Fitting a nanobody to the helical face of an Hpt domain

A helical surface that sets leucine, isoleucine and proline among glutamate, glutamine and arginine poses a double problem: a binder has to cover the nonpolar groups without leaving their polar neighbors cut off from both water and partners. The site studied here was such a surface, on an Hpt domain-containing protein from Methylococcaceae.

The target sequence, possibly one domain of the protein, was: MLNKTKNNQQLTLTIFEKLFEELPQQIIHIKDALENKQYDRAKEITHQLNGSASFCGLTNIQQPANTLESCLLKNNYAAIDQHFQVLQQCTLDFIRYQESIIKNLMS

The starting nanobody was: QVQLVESGGGLVQPGGRLRLSCAASGFTFSKRYLQWYRQSPGTERELVAAIFIAIDFIDYGDSVKGRFTISRDNAKTTVYLEMNSLKPEDTATYYCSAFVGLRRYWGRGTQVTVSS

Structure prediction before any mutation:
Amino acid sequence: MLNKTKNNQQLTLTIFEKLFEELPQQIIHIKDALENKQYDRAKEITHQLNGSASFCGLTNIQQPANTLESCLLKNNYAAIDQHFQVLQQCTLDFIRYQESIIKNLMS
Amino acid sequence: QVQLVESGGGLVQPGGRLRLSCAASGFTFSKRYLQWYRQSPGTERELVAAIFIAIDFIDYGDSVKGRFTISRDNAKTTVYLEMNSLKPEDTATYYCSAFVGLRRYWGRGTQVTVSS
Repeated sequence: MLNKTKNNQQLTLTIFEKLFEELPQQIIHIKDALENKQYDRAKEITHQLNGSASFCGLTNIQQPANTLESCLLKNNYAAIDQHFQVLQQCTLDFIRYQESIIKNLMS
Repeated sequence: QVQLVESGGGLVQPGGRLRLSCAASGFTFSKRYLQWYRQSPGTERELVAAIFIAIDFIDYGDSVKGRFTISRDNAKTTVYLEMNSLKPEDTATYYCSAFVGLRRYWGRGTQVTVSS
């Protein structure tokens, strides 16, 4: 979890700025991989997203990312669409509220 | 430099329709969450509609669902708001907005007036 000291604040803001730009693209790439049944590719991208969310303390994103990754690791494809939709919605909420998140990080 | 320029507002009767445009520049259009907000005198700005362009995912405010449609033209870097079944309560200044580089940007707004 990133601390909010002045030097860590600047680093945290830089990391979150990159997250706000990268997460929508990662969601697109996971969706594309799932639609084309490229499950190894979907697993790899989901793993990267899970790691980024965990590093940044984004529990609301990390939990559905971990669930989707687990389904892909176990070849449990029956629930993949449901779990992907949860991950997508949580990521969209993160982006939707980015102004509040940034203001809170700057405070 | 980020710029958002709204157009298409005007005076219309109840039940009428309008199409607003927001021409965007100064950022990568396809990677952004763009929103329409509106504000009536004496009220706070409220979200009307939003689009995550990269994934074509769309949100609407409860008061406009089923009547308003947001869309985009990536080649023109433009977002649209198609407003149907307009009511006097929709009278407001409509603003295009985007959050870019840790800052929220606003257009200057376009006035929509729904009156008999």

Every structure and outcome below came from computation, not from an assay. Residues were numbered sequentially along each chain, not by an antibody scheme, and those not marked as the target's belong to the binder. Each design was made from the best one so far, called the working design, and compared with it.

The first design combined D59→N and L102→V. D59, in the CDR2 loop, had formed a salt bridge with target R96, and L102, in CDR3, had rested against target E17 and I102. Here the pair sharply lowered predicted binding and was dropped. No reliable placement of the binder emerged, and either the lost charge or the shorter nonpolar side chain could have been responsible.

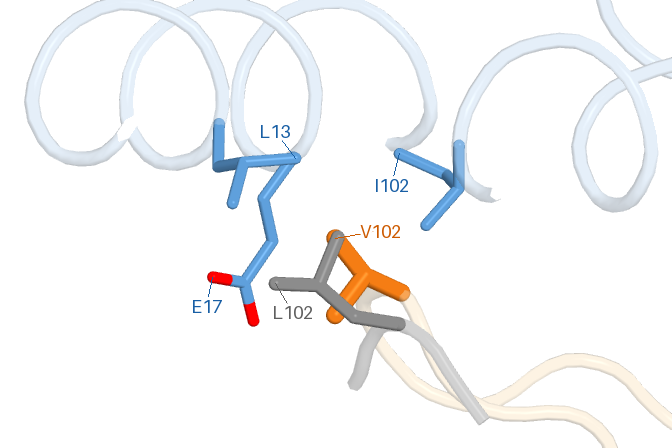
L102→V laid onto the earlier pose, with the old side chain gray, the new one orange, and target L13, E17 and I102 blue. Only one of the repeated predictions is pictured each time, with dashes for its possible hydrogen bonds; the discussion ignores those that don't recur across predictions.

F52→V replaced a CDR2 ring that lay against target L92 and I95. Judged against the working design, it conferred little change in predicted binding and was not kept. Valine held both contacts and added target P24, suggesting that a smaller nonpolar group could do the ring's job.

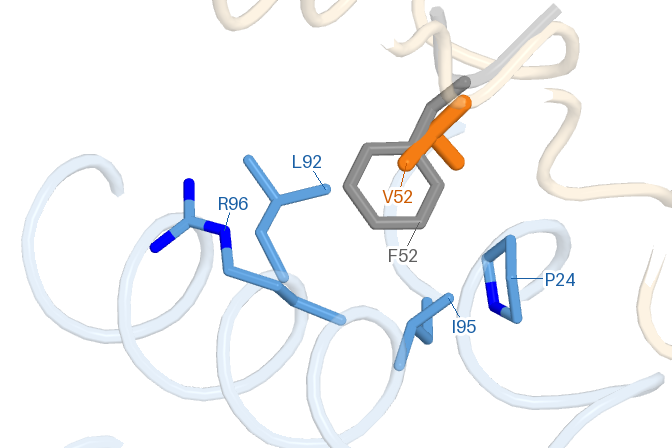
F52→V beside target P24, L92, I95 and R96.

F99→Y added a hydroxyl to the CDR3 ring that touched target Q98, E99 and I102. In this variant the modelled interaction was greatly weakened, so F99 stayed. The complex was too uncertain to read, but the hydroxyl may have lacked room or a hydrogen-bonding partner.

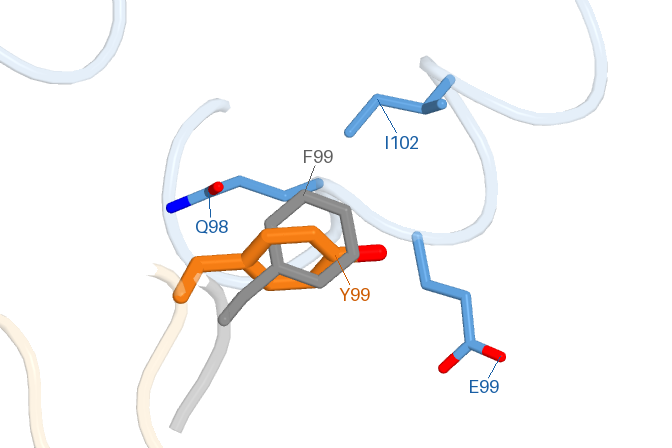
F99→Y beside target Q98, E99 and I102.

D59→S and L102→T put small hydroxyl-bearing residues at the salt bridge to target R96 and the contact with target E17 and I102. For this variant the interface was predicted to bind far worse, and it was discarded. No dependable pose resulted. Loss of charge and loss of nonpolar reach were again plausible but inseparable causes.

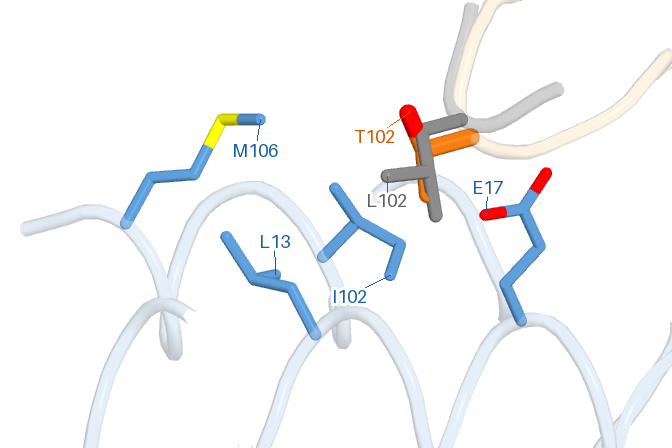
L102→T laid onto the earlier pose, near target L13, E17, I102 and M106.

R32→K changed a CDR1 residue that only grazed target E21. Here predicted binding held about steady, and arginine remained. Lysine formed a salt bridge with target E21, but such pairs often gain little over contact with water, which may explain the flat result.

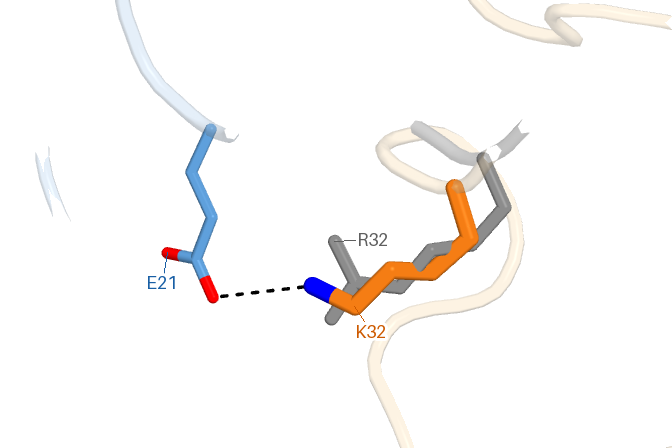
R32→K beside target E21.

R32→L removed the charge near target E21, while I55→A trimmed a CDR2 side chain that met target I28 and L92. Against the working design, the pair conferred much diminished predicted binding and was set aside. It yielded no trustworthy complex, and the old contacts could not show which replacement mattered.

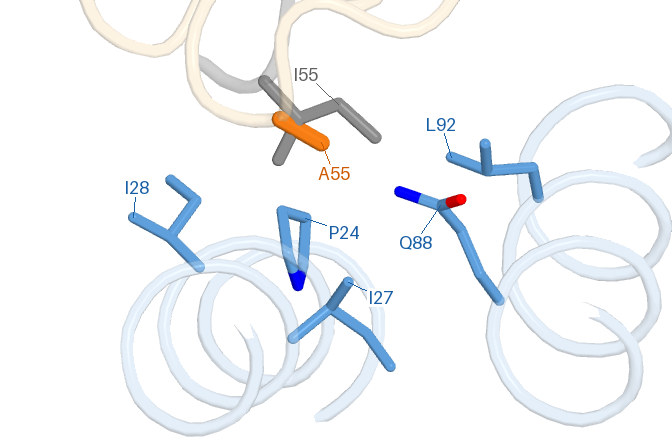
I55→A among target P24, I27, I28, Q88 and L92.

The next design paired I55→A, again at target I28 and L92, with F99→I, at target Q98, E99 and I102. In this variant the predicted interaction was strengthened, and it became the working design. The binder shifted: A55 kept target I28, I99 kept target Q98 and E99, and L102 gained target L13, while K31 left target Q25 and A54 left target I28. The smaller side chains may have allowed a better seating, though neither could be credited alone.

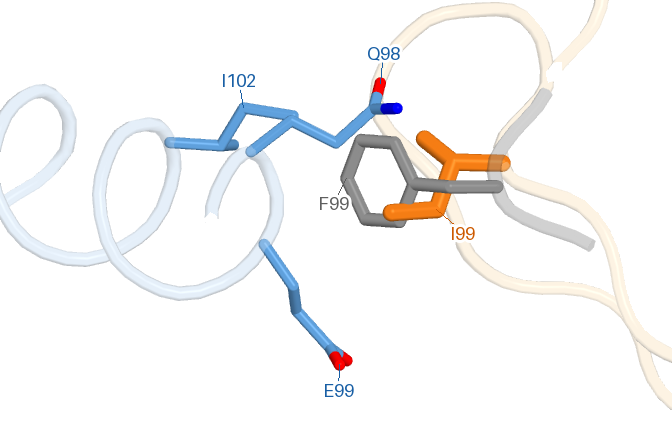
F99→I beside target Q98, E99 and I102.

F52→V was then tried on this background, where the ring touched target P24 and I95. For this variant the interface was predicted to bind better, and valine was carried forward. It kept both contacts, and R32 settled against target E21. Since the same replacement had been neutral earlier, its value probably depended on the shifted pose.

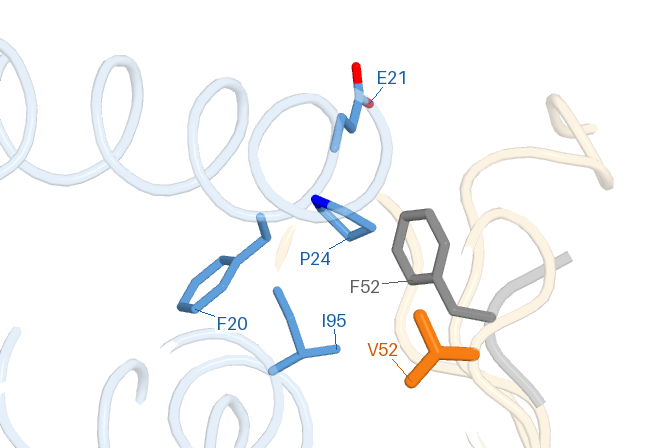
F52→V among target F20, E21, P24 and I95.

Y33→L removed a CDR1 ring from target I95 and R96, and F57→Y added a hydroxyl to a CDR2 ring on target L92. Here predicted binding fell steeply, and neither was kept. With no credible pose, the cause could have been the loss of tyrosine's broad face, a polar group beside the target leucine, or both.

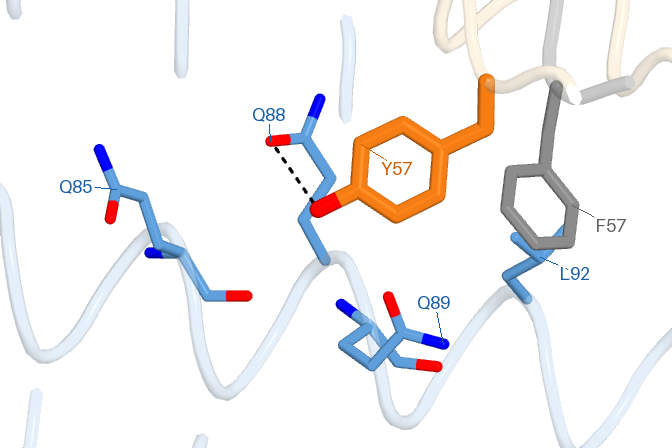
F57→Y near target Q85, Q88, Q89 and L92.

G101→S added a side chain where CDR3 scarcely reached target E17. Judged against the working design, it conferred essentially no change in predicted binding, so glycine stayed. Serine also only brushed target E17, perhaps being too short to do more, and A55 lost its contact with target I28.

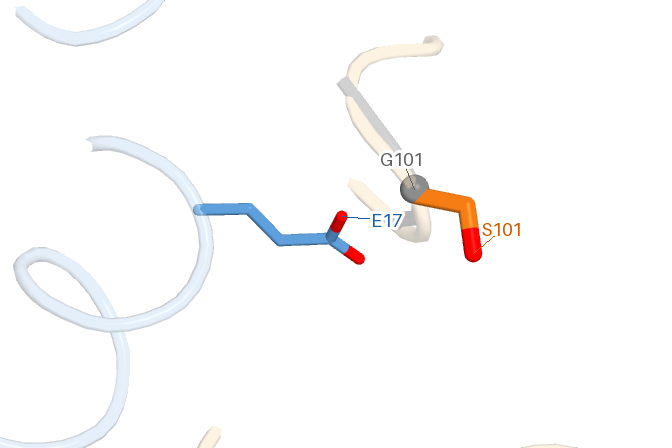
G101→S beside target E17.

Y33→W enlarged the ring on target I95 and R96, while I99→A cut back the side chain on target Q98 and E99. In this variant the computed interaction was severely weakened, and the pair was rejected. The binder's position was uncertain, leaving crowding at 33 and a gap at 99 as possible explanations.

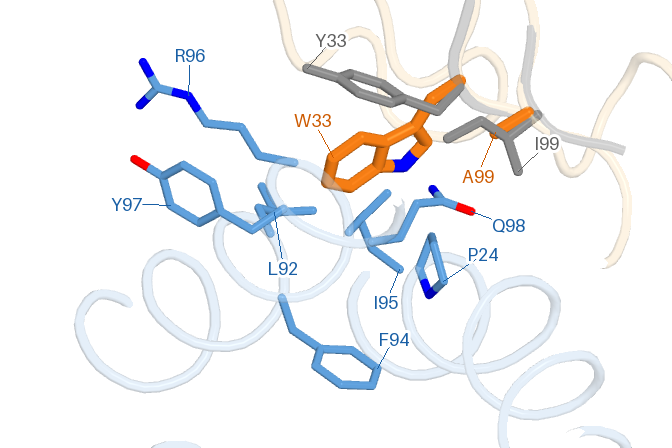
Y33→W and I99→A laid onto the earlier pose, near target I95, R96 and Q98.

I58→V altered a CDR2 residue with no consistent target contact, and G101→R replaced the glycine that skimmed target E17. For this variant the interface was expected to bind better, and both entered the working design. V58 still made no lasting contact, whereas R101 lay against target E17. A long, positive side chain plausibly suited that acidic spot, although an indirect effect of V58 could not be excluded.

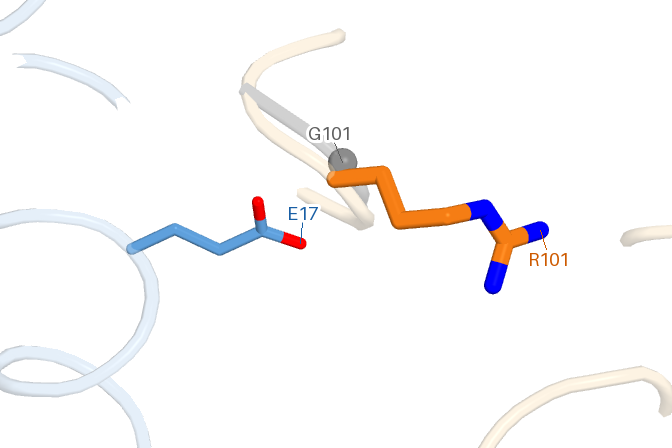
G101→R beside target E17.

Y33→W and D59→Y put larger aromatic residues at the contact with target I95 and R96 and at the salt bridge to that same arginine. Here they greatly lowered predicted binding and were dropped. No convincing complex formed, possibly because the space around target R96 could not take the added bulk.

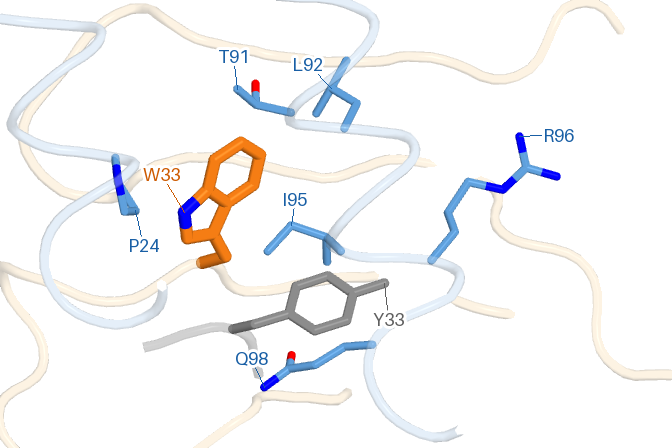
Y33→W near target P24, L92, I95 and R96.

V52→T, A54→V and F57→E came together in CDR2. V52 had touched target P24, L92 and I95, A54 target P24 and Q25, and F57 target L92 and R96. Compared with the working design, the trio conferred far poorer predicted binding and was discarded. The pose was unresolved, but a hydroxyl and a carboxylate probably suited this nonpolar patch badly, and bulk at 54 may have added to the cost.

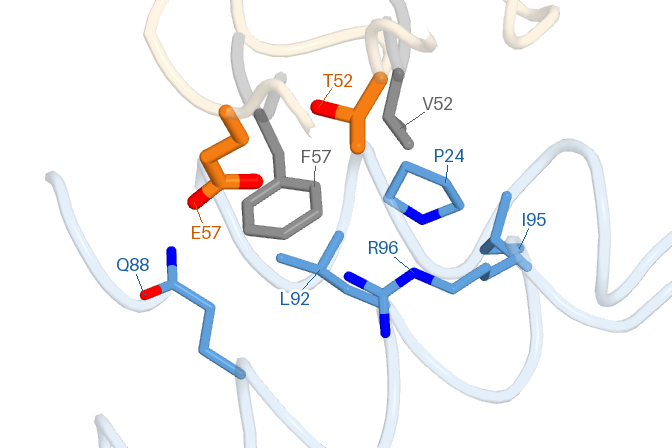
F57→E and V52→T laid onto the earlier pose, near target P24, L92, I95 and R96.

Y33→D, made alone, exchanged the ring on target I95 and R96 for a short acid. In this variant the predicted interaction was greatly weakened, and tyrosine stayed. No placement was reliable, but an opposite charge near target R96 was apparently no substitute for the ring's packing.

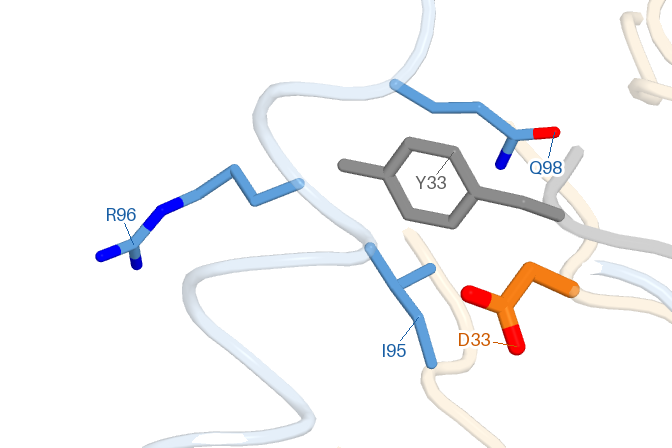
Y33→D beside target I95, R96 and Q98.

A54→L enlarged the residue facing target P24 and Q25. For this variant the interface was modelled to bind worse, and alanine was retained. Leucine kept both contacts, but K31 lost target Q25 and V52 lost target I95, as though the extra bulk had nudged nearby residues away.

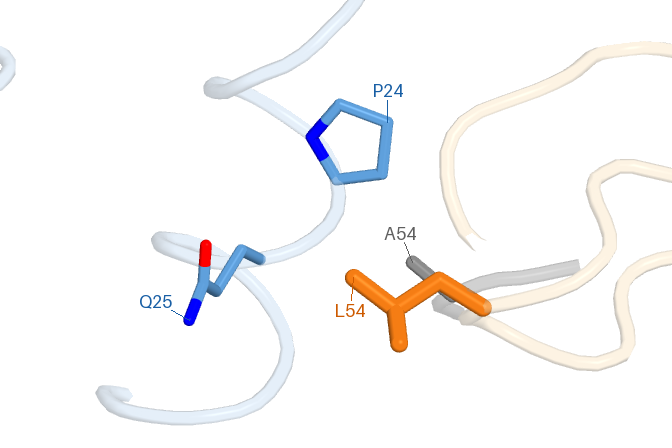
A54→L beside target P24 and Q25.

Another design combined R32→L, A54→S and F57→L. R32 by then formed a salt bridge with target E21, A54 touched target P24 and Q25, and F57 touched target L92 and R96. Here the replacements raised predicted binding, and all three were carried forward. L32 had no stable target contact, S54 hydrogen-bonded to target Q25, including through backbone, and L57 nestled among target P24, I27, Q88 and L92. Framework L47 gained target R96, A55 gained target P24, and K31 left target E21 and Q25. D59 traded its salt bridge for a hydrogen bond to target Q89.

The new packing and hydrogen bonds probably outweighed the lost salt bridges, though no single replacement was isolated. L32 and A55, so costly as a pair earlier, now coexisted in the working design, which again pointed to the importance of the surrounding sequence.

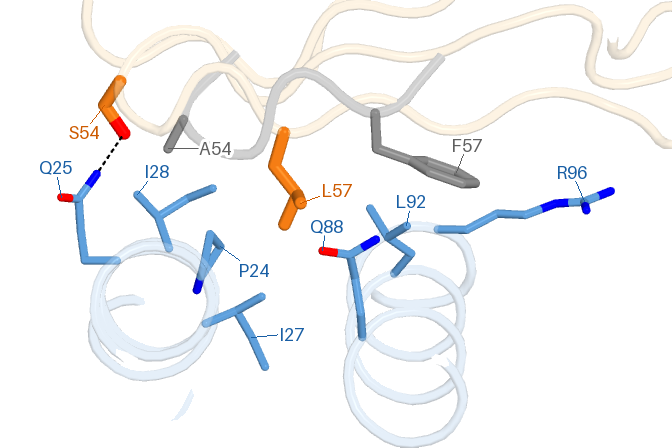
F57→L and A54→S among target P24, Q25, I27, Q88 and L92.

Y33→D, at target I95 and R96, was next paired with R104→K, where the CDR3 arginine lay along target E99 and formed a salt bridge with it. Judged against the working design, they conferred greatly diminished predicted binding and were not kept. The complex was indeterminate. Because Y33→D had been damaging alone, this said little about lysine.

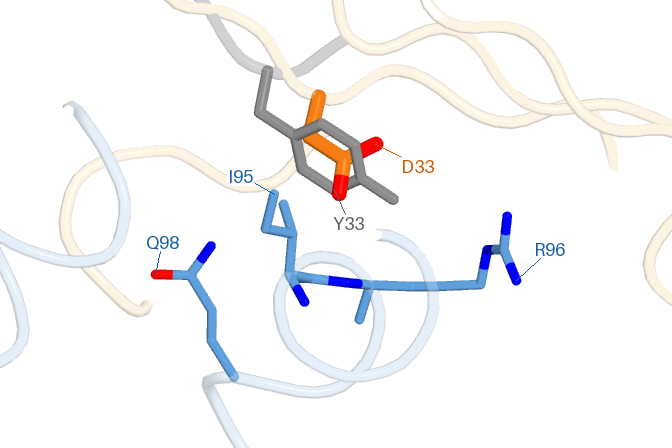
Y33→D near target I95, R96 and Q98.

I99→V shortened the side chain on target Q98 and E99, and R104→Y removed the charge paired with target E99. In this variant the modelled interaction was much weakened, and the working design stood. V99 only grazed target Q98. Y104 lay against target E99 and hydrogen-bonded to its backbone, and R101 gained a salt bridge with target E17. These gains apparently could not offset the thinner packing at 99, the lost charge at 104, or both.

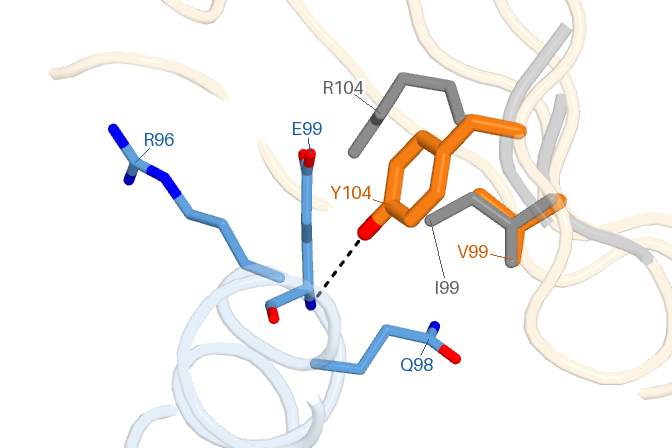
R104→Y and I99→V beside target R96, Q98 and E99.

The best design overall therefore carried R32→L, F52→V, A54→S, I55→A, F57→L, I58→V, F99→I and G101→R. It was predicted to bind far better than the starting nanobody, through a confidently modelled interface.

Its sequence was: QVQLVESGGGLVQPGGRLRLSCAASGFTFSKLYLQWYRQSPGTERELVAAIVISADLVDYGDSVKGRFTISRDNAKTTVYLEMNSLKPEDTATYYCSAIVRLRRYWGRGTQVTVSS

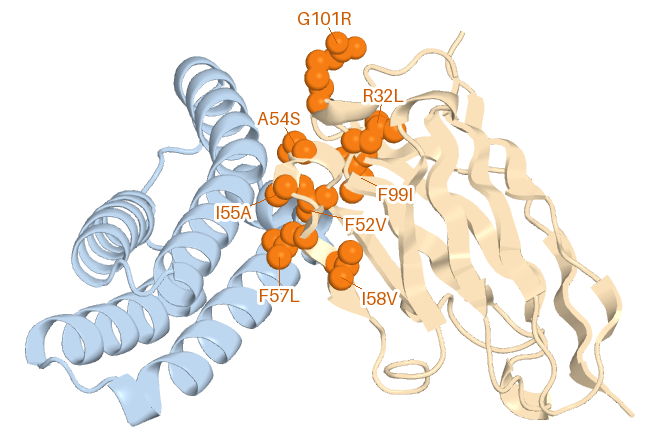
The whole final complex, with the target pale blue, the binder pale orange, and side chains that differ from the start as orange spheres.

Over the target's nonpolar patch around P24, I27, I28 and L92, the predictions favored compact aliphatic residues in CDR2, namely V52, A55 and L57, with a small hydrogen-bonding S54 beside target Q25. They favored tyrosine at 33 against target I95 and R96, isoleucine at 99 against target Q98 and E99, and leucine at 102 against target L13, F20 and I102. Long, positive side chains suited the glutamates, with R101 at target E17 and R104 at target E99. The case for keeping D59, L102 and R104 rested only on combined replacements, and D59 finished close to the like charge of target D93, so its original salt bridge did not appear essential.

The predictions disfavored every design that replaced Y33, as well as tyrosine at 99 and leucine at 54. With less certainty about the cause, they also disfavored polar groups at 52 and 57 and side chains smaller than isoleucine at 99.